# Side-chain recognition between a minibinder and a DUF2218 protein

The target was a DUF2218 domain-containing protein, and the sequence used may represent just one domain of it. The site comprised a helix near its amino terminus and the exposed edge of a neighbouring strand. Against these lay a 64-residue minibinder with two helices and a strand of its own.

Target sequence: MGMISASNAVRTATGMIRRLKPGYRLELLSFKKDRSVTITRLGPGSLVVAEAGFEHHRWEVGEDEALRLLRDAIDREFPRSHQLRFSVRQDAGAE

Starting binder: QSAAERELRRYLRQLEREMLANAGGGEMNFIYFEDDDPNLDPEMRLFLRGMKRIQERLARRLAQ

The predicted pose of the binder on its target:
């Protein structure tokens, strides 16, 4: 019995992305922190989606495409994960 | 309470229902929320606290 599925991870991330201020990023990490999907808000309607793990990708996109890319990236990087780590950080170089 | 706070509560209630509906049939999956940044905006902090409470409630229900 799982508390979080891929769909639940996307639901949670969507709520966080909508509330993400410019200069902040949402990070999704595997339990070992060796795979990641990150979403950084640059401004209204402007996000960077980055993937680092089994595959490596970086896209600058609008919000709707970011959510589609996020779903695909979660499926690629966390296909059998029982645990995901979510964090929100200021982007590098800010405090 | 503000309109933004009311919208957040509605969203969290709906999210909890959806997460519970997807909780059956397999090994348990957890979202862990890493350390809260004290400089996060208030709405994000409220969202994260709400999510932590949802996961706590779901864990209790699934352990029964």
């Amino acid at each position: 019995m799982g508390m979080i599925s891929a769909s639940n991870a996307v639901r949670t991330a969507t709520g966080m992305i909508r509330r993400l201020k410019p200069g902040y990023r949402l990070e999704l990490l595997s339990f070992k922190k060796d795979r990641s999907v990150t979403i950084t808000r640059l401004g209204p309607g402007s996000l960077v989606v980055a993937e680092a793990g089994f595959e490596h990708h970086r896209w600058e996109v609008g919000e709707d495409e970011a959510l589609r890319l996020l779903r695909d990236a979660i499926d690629r990087e966390f296909p059998r994960s029982h645990q995901l780590r979510f964090s929100v950080r200021q982007d590098a170089g800010a405090e | 309470q503000s309109a933004a706070e009311r919208e957040l509560r509605r969203y969290l209630r709906q999210l909890e229902r959806e997460m519970l509906a997807n909780a059956g049939g397999g090994e348990m999956n957890f979202i862990y929320f890493e350390d809260d940044d004290p400089n996060l905006d208030p709405e994000m902090r409220l969202f994260l606290r709400g999510m932590k409470r949802i996961q706590e409630r779901l864990a209790r229900r699934l352990a029964q």

All structures were predicted, and every verdict on binding was computed from them rather than measured.

Round 1. The replacements L8A and N22E were made in the starting binder. Leu8 had grazed target Arg19, and Asn22 had lain loosely against target Ser5, Asn8 and Arg11. With the pair in place, the binder was predicted to outperform the start, and it became the running best. Ala8 remained a marginal contact, but Glu22 hydrogen-bonded to Ser5 and Asn8 and formed a salt bridge with Arg11. A longer, charged side chain plausibly suited this polar patch, although neither replacement was tested alone.

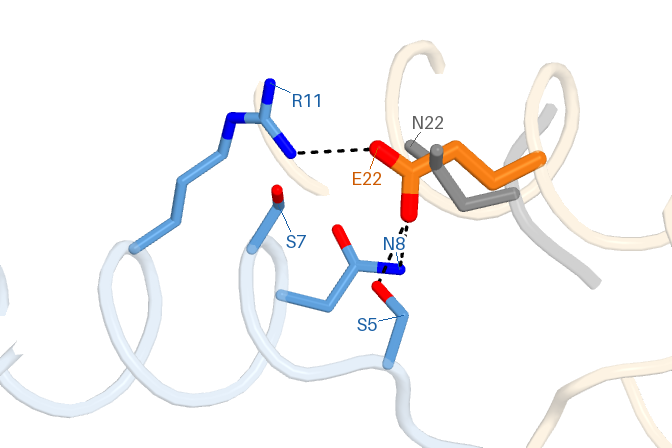
N22E beside target Ser5, Ser7, Asn8 and Arg11, with the old side chain gray, the new one orange and target residues blue. The close-ups each come from a single predicted structure, whose polar contacts are dashed; only those that persist from model to model count as bonds in the text.

Round 2. A8Q, E27H and N39K altered residues with little direct involvement: Ala8 had skimmed target Arg19, Asn39 had skimmed target Tyr24, and Glu27 had made no lasting contact. Compared with the running best, they produced looser predicted binding. Gln8 hydrogen-bonded to Arg19, while His27 and Lys39 added nothing. Hydrogen bonds from binder Tyr11, Glu22 and Asn29 were lost, so the new contact may have come at the expense of the wider fit.

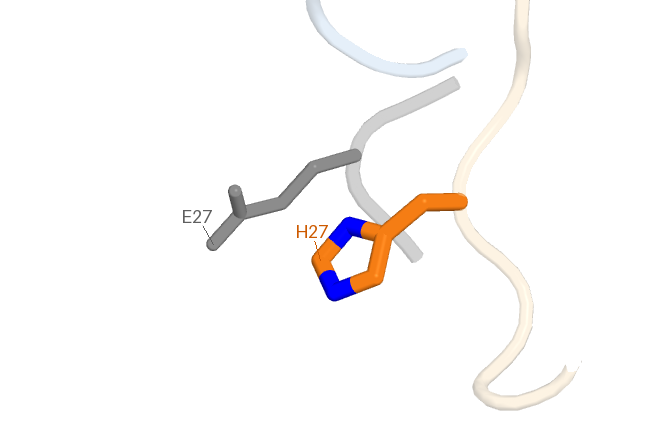
E27H, with no target residue near enough to be drawn.

Round 3. Y11F, N29V and F30E came next. Tyr11 had rested on target Gly15 and hydrogen-bonded to the backbone of target Arg11. Asn29 had bonded to the backbone of target Ile4, and Phe30 had paired, main chain to main chain, with target His82 and Leu84. Predicted binding stayed about where it was, and the running best stood. Phe11 lost the hydrogen bond, Val29 made a backbone pairing with Ile4, and Glu30 kept the strand pairing while bonding to target Gln83. Gains and losses may have cancelled.

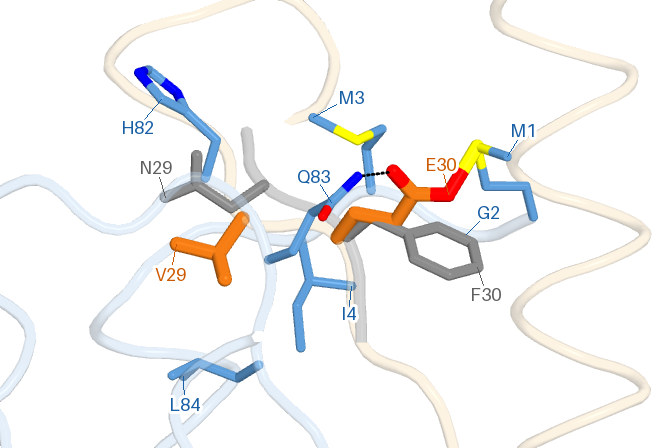
N29V and F30E near target Met3, Ile4, His82, Gln83 and Leu84.

Round 4. E34K, N39T and F47H were combined. Glu34 had formed salt bridges with target Arg85 and Arg89, Asn39 had brushed target Tyr24, and Phe47 had covered target Gly15, Met16 and Arg19. This variant of the running best was predicted to be a far weaker binder, and it could not be placed on the target reliably. Charge repulsion at position 34 and a polar ring on a hydrophobic patch at 47 were both plausible causes.

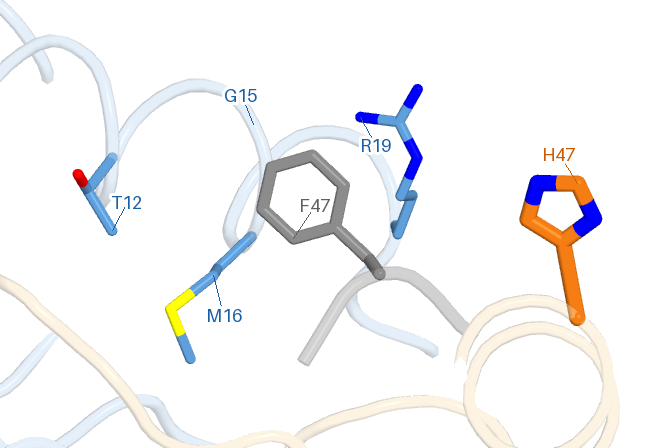
F47H laid onto the earlier design's pose, beside target Thr12, Gly15, Met16 and Arg19.

Round 5. The replacements were E7D, N29V and L48M. Glu7 had formed a salt bridge with target Arg19, Asn29 had engaged target Ile4, and Leu48 had leaned on target Met16. The mutant showed enhanced binding in the prediction and became the running best. Asp7 kept the salt bridge, Val29 paired with the backbone of target Met3 and Ile4, and Met48 reached target Val88 as well as Met16. Binder Met19, Met28 and Ile31 also gained packing. A closer hold on the target's amino terminus may have helped, though N29V had brought no net gain with its round 3 partners.

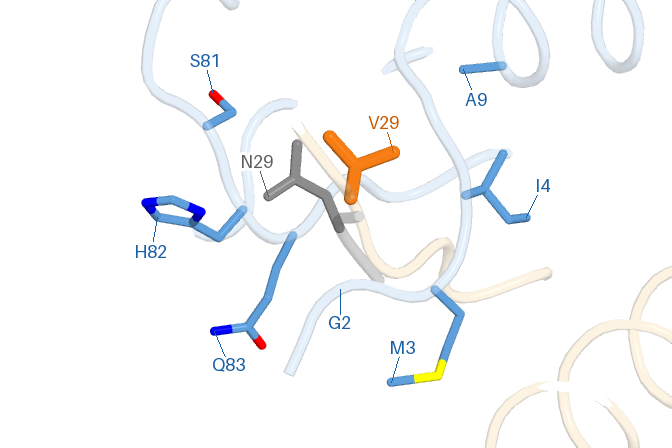
N29V among target Gly2, Met3, Ile4 and His82.

Round 6. F33Q and F47W changed two aromatic residues. Phe33 had sat against target Thr12 and Phe86, and Phe47 against target Gly15, Met16 and Arg19. Predicted binding worsened greatly. Trp47 touched the same residues as before, but Gln33 gave up the ring's packing, lying against target Arg85 and bonding to Phe86 through the backbone. Several contacts with the target's amino terminus also disappeared. Lost hydrophobic burial, the bulk of tryptophan, or both could have been responsible.

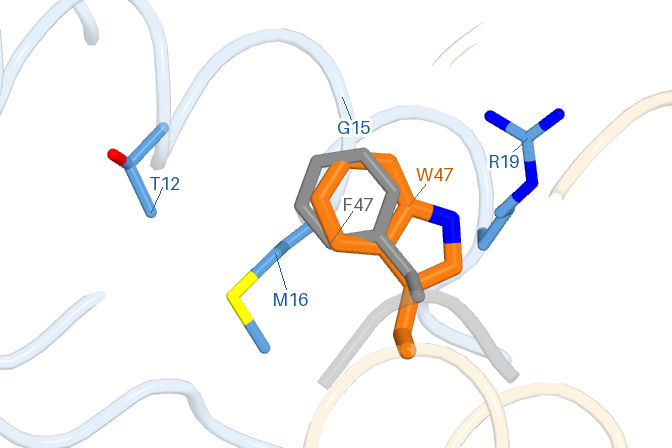
F47W against target Thr12, Gly15, Met16 and Arg19.

Round 7. L15N was paired with N39T. Leu15 had lain across target Arg11 and Thr12, and Asn39 had hydrogen-bonded through its backbone to target Tyr24. With these in place, the binder was expected to underperform the running best. Thr39 added a hydrogen bond and packing at Tyr24, while Asn15 no longer reached Thr12. The nonpolar cover that leucine gave the target helix was probably worth more than the gain at the rim.

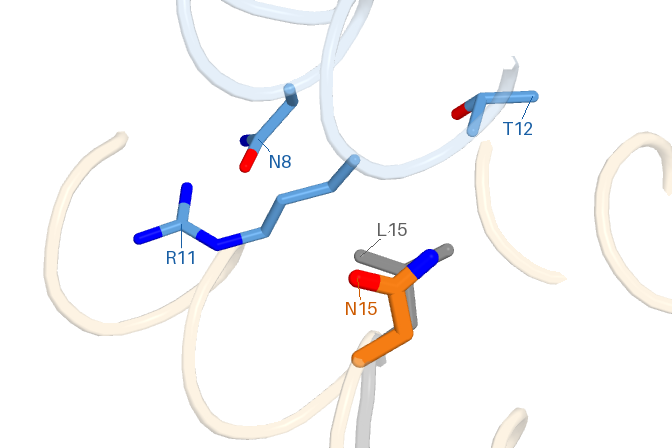
L15N next to target Asn8, Arg11 and Thr12.

Round 8. L15E and Q55L followed. Leu15 had covered target Arg11 and Thr12, while Gln55 had rested on target Met3 and Ile4. Relative to the running best, they produced much looser predicted binding. Glu15 traded leucine's packing for a salt bridge with Arg11, and Leu55 lay against target Gly2 and Ile4. As in round 7, position 15 seemed to need a nonpolar side chain, even beside an arginine, though Q55L may have shared the cost.

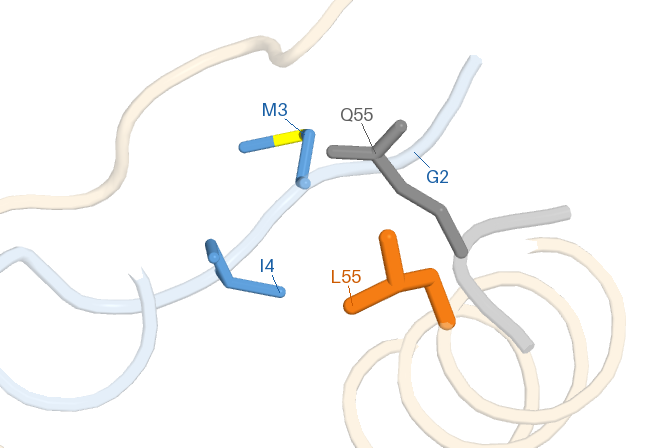
Q55L alongside target Gly2, Met3 and Ile4.

Round 9. E27F and M44I were introduced. Glu27 had only skirted target Ile4, Ser5 and Ala6, whereas Met44 had nestled among target Met16, Arg19, Leu20 and Val88. Binding to the target got much worse in the prediction. Phe27 found target Ile4 and His82, but Ile44 lost Met16 and Leu20. A shorter, branched side chain probably could not reach as far into this hollow as methionine did.

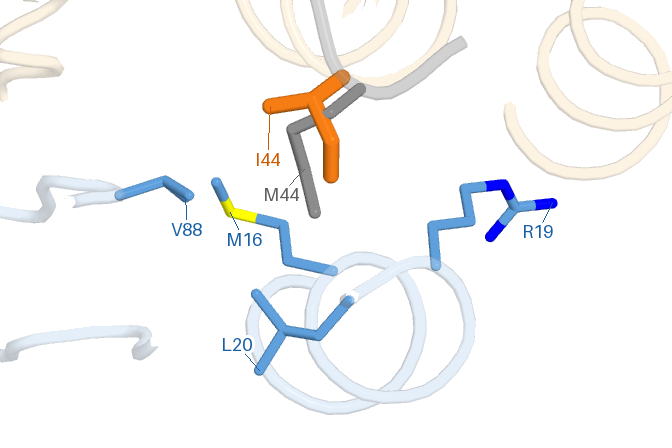
M44I among target Met16, Arg19, Leu20 and Val88.

Round 10. D41E accompanied F47W. Asp41 had touched target Lys21, and Phe47 had lain over target Gly15, Met16 and Arg19. The variant was computed to be a far weaker binder than the running best. Glu41 still met Lys21, and Trp47 kept its neighbours and added a hydrogen bond to the backbone of target Thr12. However, binder Tyr11 lost its hold on the target helix, and binder Leu15 left Thr12. Since D41E was conservative, the larger ring was the likelier cause, consistent with round 6.

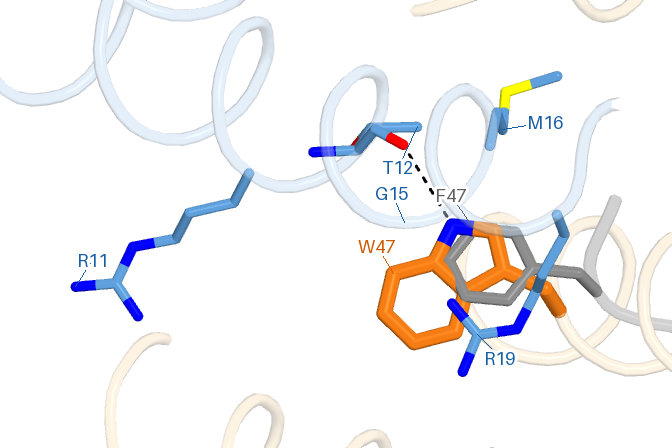
F47W beside target Arg11, Thr12, Gly15, Met16 and Arg19.

Round 11. The replacements were E27L, F30S and I31M. Glu27 had been peripheral, Phe30 had paired with the backbone of target His82 and Leu84, and Ile31 had packed against target Ile4, Ala9 and Phe86. Predicted binding was about preserved in the mutant, which was not carried forward. Leu27 made no persistent contact, Ser30 kept the pairing, and Met31 lay against target Thr12 and Phe86. Position 30 apparently worked through its main chain, while 31 accepted another sizeable hydrophobic residue.

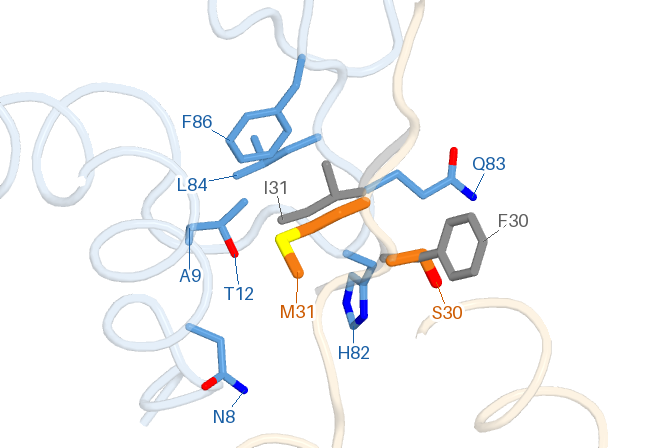
F30S and I31M near target Ala9, Thr12, His82, Leu84 and Phe86.

Round 12. N39S and M44A shortened two side chains. Asn39 had made a backbone hydrogen bond to target Tyr24, and Met44 had filled the space between target Met16, Arg19, Leu20 and Val88. Modelled binding worsened sharply. Ser39 only grazed the target, and Ala44 made no sustained contact at all. Emptying the hydrophobic hollow was probably the main loss, in keeping with round 9.

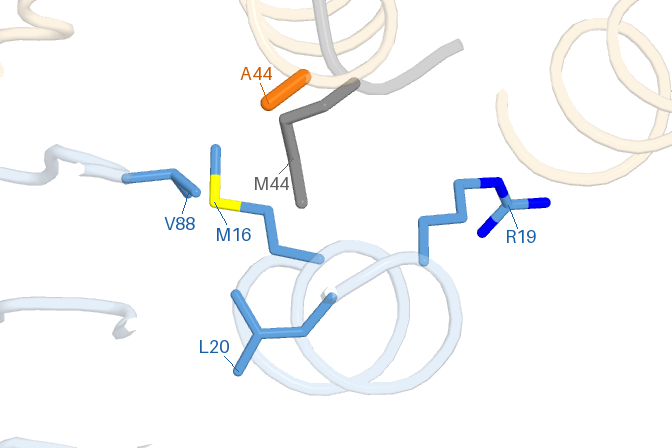
M44A facing target Met16, Arg19, Leu20 and Val88.

Round 13. E27F was tried with F33A. Glu27 had lightly touched target Ile4, Ser5 and Ala6, and Phe33 had packed against target Thr12 and Phe86. With both in place, the binder was predicted to fall short of the running best. Phe27 remained at the fringe, Ala33 scarcely reached Phe86, and contacts with the target's amino terminus thinned. Together with round 6, this suggested that the ring at 33 helped to fill the gap between the target's helix and strand.

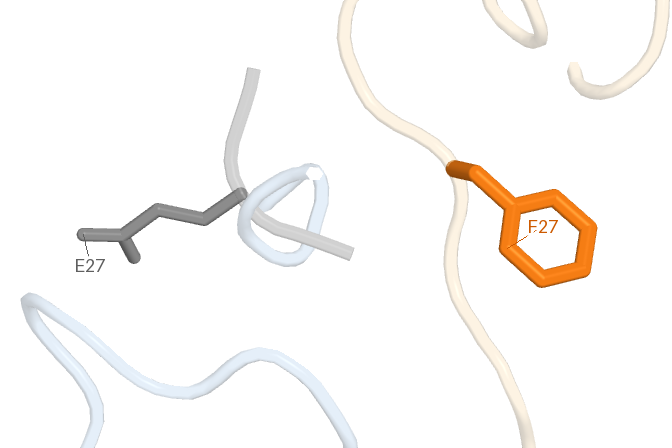
E27F, with the old binder laid onto the new pose and no target residue near enough to be drawn.

Round 14. I31A and M44Y were made together. Ile31 had contacted target Ile4, Ala9 and Phe86, and Met44 had contacted target Met16, Arg19, Leu20 and Val88. Compared with the running best, they produced far looser predicted binding. Ala31 lost Ala9. Tyr44 hydrogen-bonded to the backbone of target Arg19 and Lys21 but missed Met16, and binder Glu43 lost its salt bridge to Arg19. Like isoleucine and alanine, tyrosine appeared unable to reproduce methionine's fit, although the smaller residue at 31 may also have mattered.

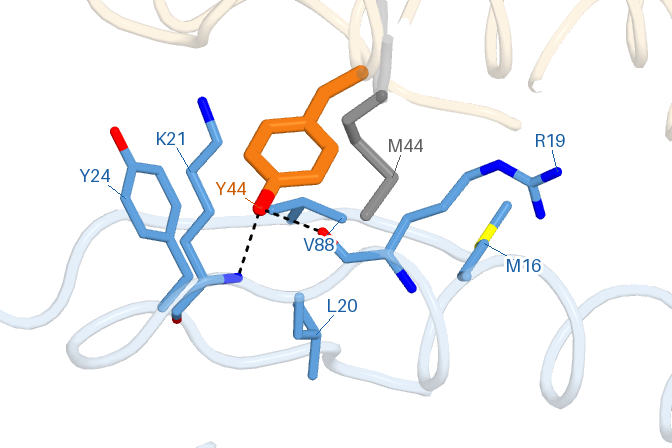
M44Y among target Met16, Arg19, Leu20, Lys21, Tyr24 and Val88.

Round 15. E27P, V29H and M48L were combined. Glu27 had been marginal, Val29 had paired with the backbone of target Met3 and Ile4, and Met48 had touched target Met16 and Val88. Binding to the target got worse in the model. Pro27 merely brushed target Gly2, His29 lay against Gly2 and target His82 without the backbone pairing, and Leu48 lost Val88. The variant undid contacts gained in round 5, which probably explained the decline.

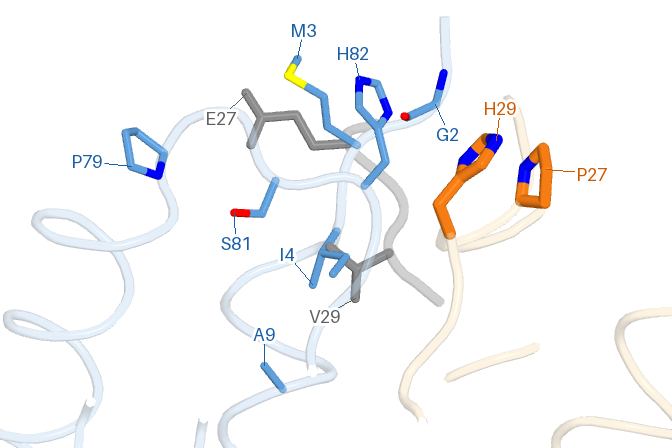
V29H and E27P near target Gly2, Met3, Ile4 and His82.

Round 16. F30E and Y32H both lay in the binder's strand. Phe30 had paired with the backbone of target His82 and Leu84. Tyr32 had paired with target Leu84 and Phe86, hydrogen-bonded to target Gln83, and packed against it and target Phe31 and Arg85. This variant was a stronger predicted binder and became the running best. The backbone pairing and the bond to Gln83 survived, the tyrosine's packing went, and binder Leu58 reached target Met3. These contacts did not readily explain the gain, though polar side chains may have suited an exposed face of the strand.

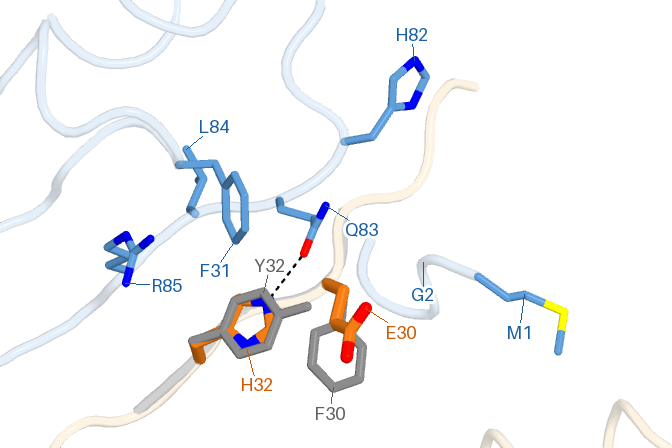
Y32H and F30E beside target Phe31, His82, Gln83, Leu84 and Arg85.

Round 17. The replacements were Y11F and L20F. Tyr11 had rested on target Gly15 and hydrogen-bonded to the backbone of target Arg11, while binder Leu20 had made no regular contact. The mutant's predicted binding was diminished. Phe11 packed against Arg11 and Gly15 without the hydrogen bond, Phe20 stayed clear of the target, and packing on the target's amino terminus loosened. The missing hydroxyl may have contributed, but the round 3 variant had tolerated its loss, so an indirect effect of L20F remained possible.

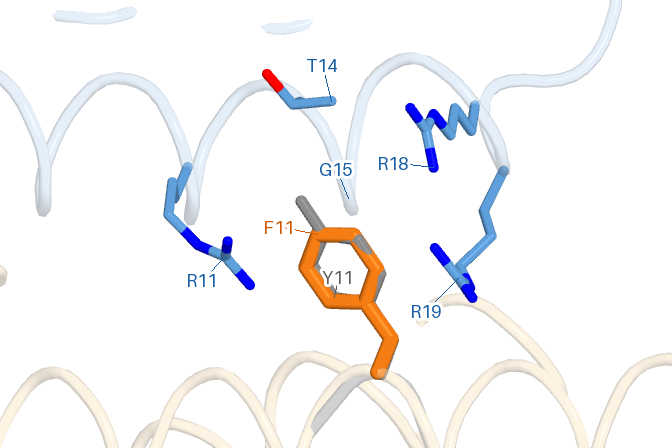
Y11F next to target Arg11, Thr14, Gly15, Arg18 and Arg19.

Round 18. A8L was combined with G25A. Ala8 had packed against target Arg19, and Gly25 had had no stable contact. Predicted binding worsened. Leu8 still met Arg19 and Ala25 grazed target Ser5, but despite new hydrogen bonds nearby, binder Asp7 lost its salt bridge and binder Tyr11 came away from the target helix. Tyr11 had also lost its hydrogen bond in round 2, which suggested that bulk at position 8 disturbed the seating of the binder's first helix.

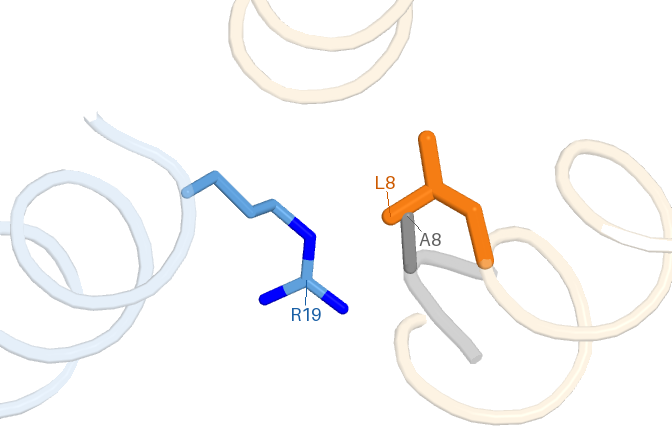
A8L facing target Arg19.

The best design overall was that of round 16, which carried E7D, L8A, N22E, N29V, F30E, Y32H and L48M. It was predicted to bind far better than the start, and its interface was modelled with confidence.

Final binder: QSAAERDARRYLRQLEREMLAEAGGGEMVEIHFEDDDPNLDPEMRLFMRGMKRIQERLARRLAQ

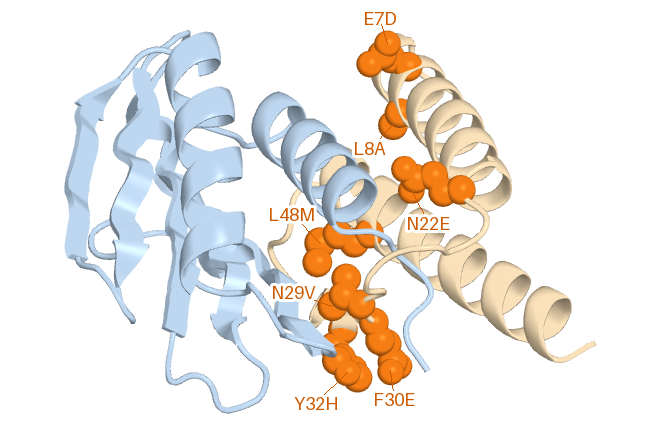
The whole final complex, with the target pale blue, the binder pale orange and side chains that differ from the start as orange spheres.

Because replacements always came in groups, the preferences at single positions remained inferences. The predictions favored a closely fitted hydrophobic centre in the binder: methionine at 44 in the hollow by target Met16, Leu20 and Val88, phenylalanine at 47 over target Gly15, phenylalanine at 33 against target Phe86, and leucine at 15 over target Thr12. Position 31 accepted isoleucine or methionine, and methionine at 48 belonged to the best design.

Around that centre, the predictions favored backbone pairing from binder positions 30, 32 and 34 to the target's edge strand, with polar side chains welcome at 30 and 32. Valine at 29 held the target's amino terminus through its main chain. Acidic binder residues met the target's arginines: 7 and 43 at Arg19, 18 and 22 at Arg11, and 34 at Arg89. The first helix appeared to sit best with alanine at 8 and, less certainly, tyrosine at 11.

The predictions disfavored variants with polar residues at 15, no ring at 33, anything tried in place of Met44 or Phe47, bulk at 8, or a positive charge at 34. An added hydrogen bond or salt bridge repeatedly failed to make up for disturbed packing.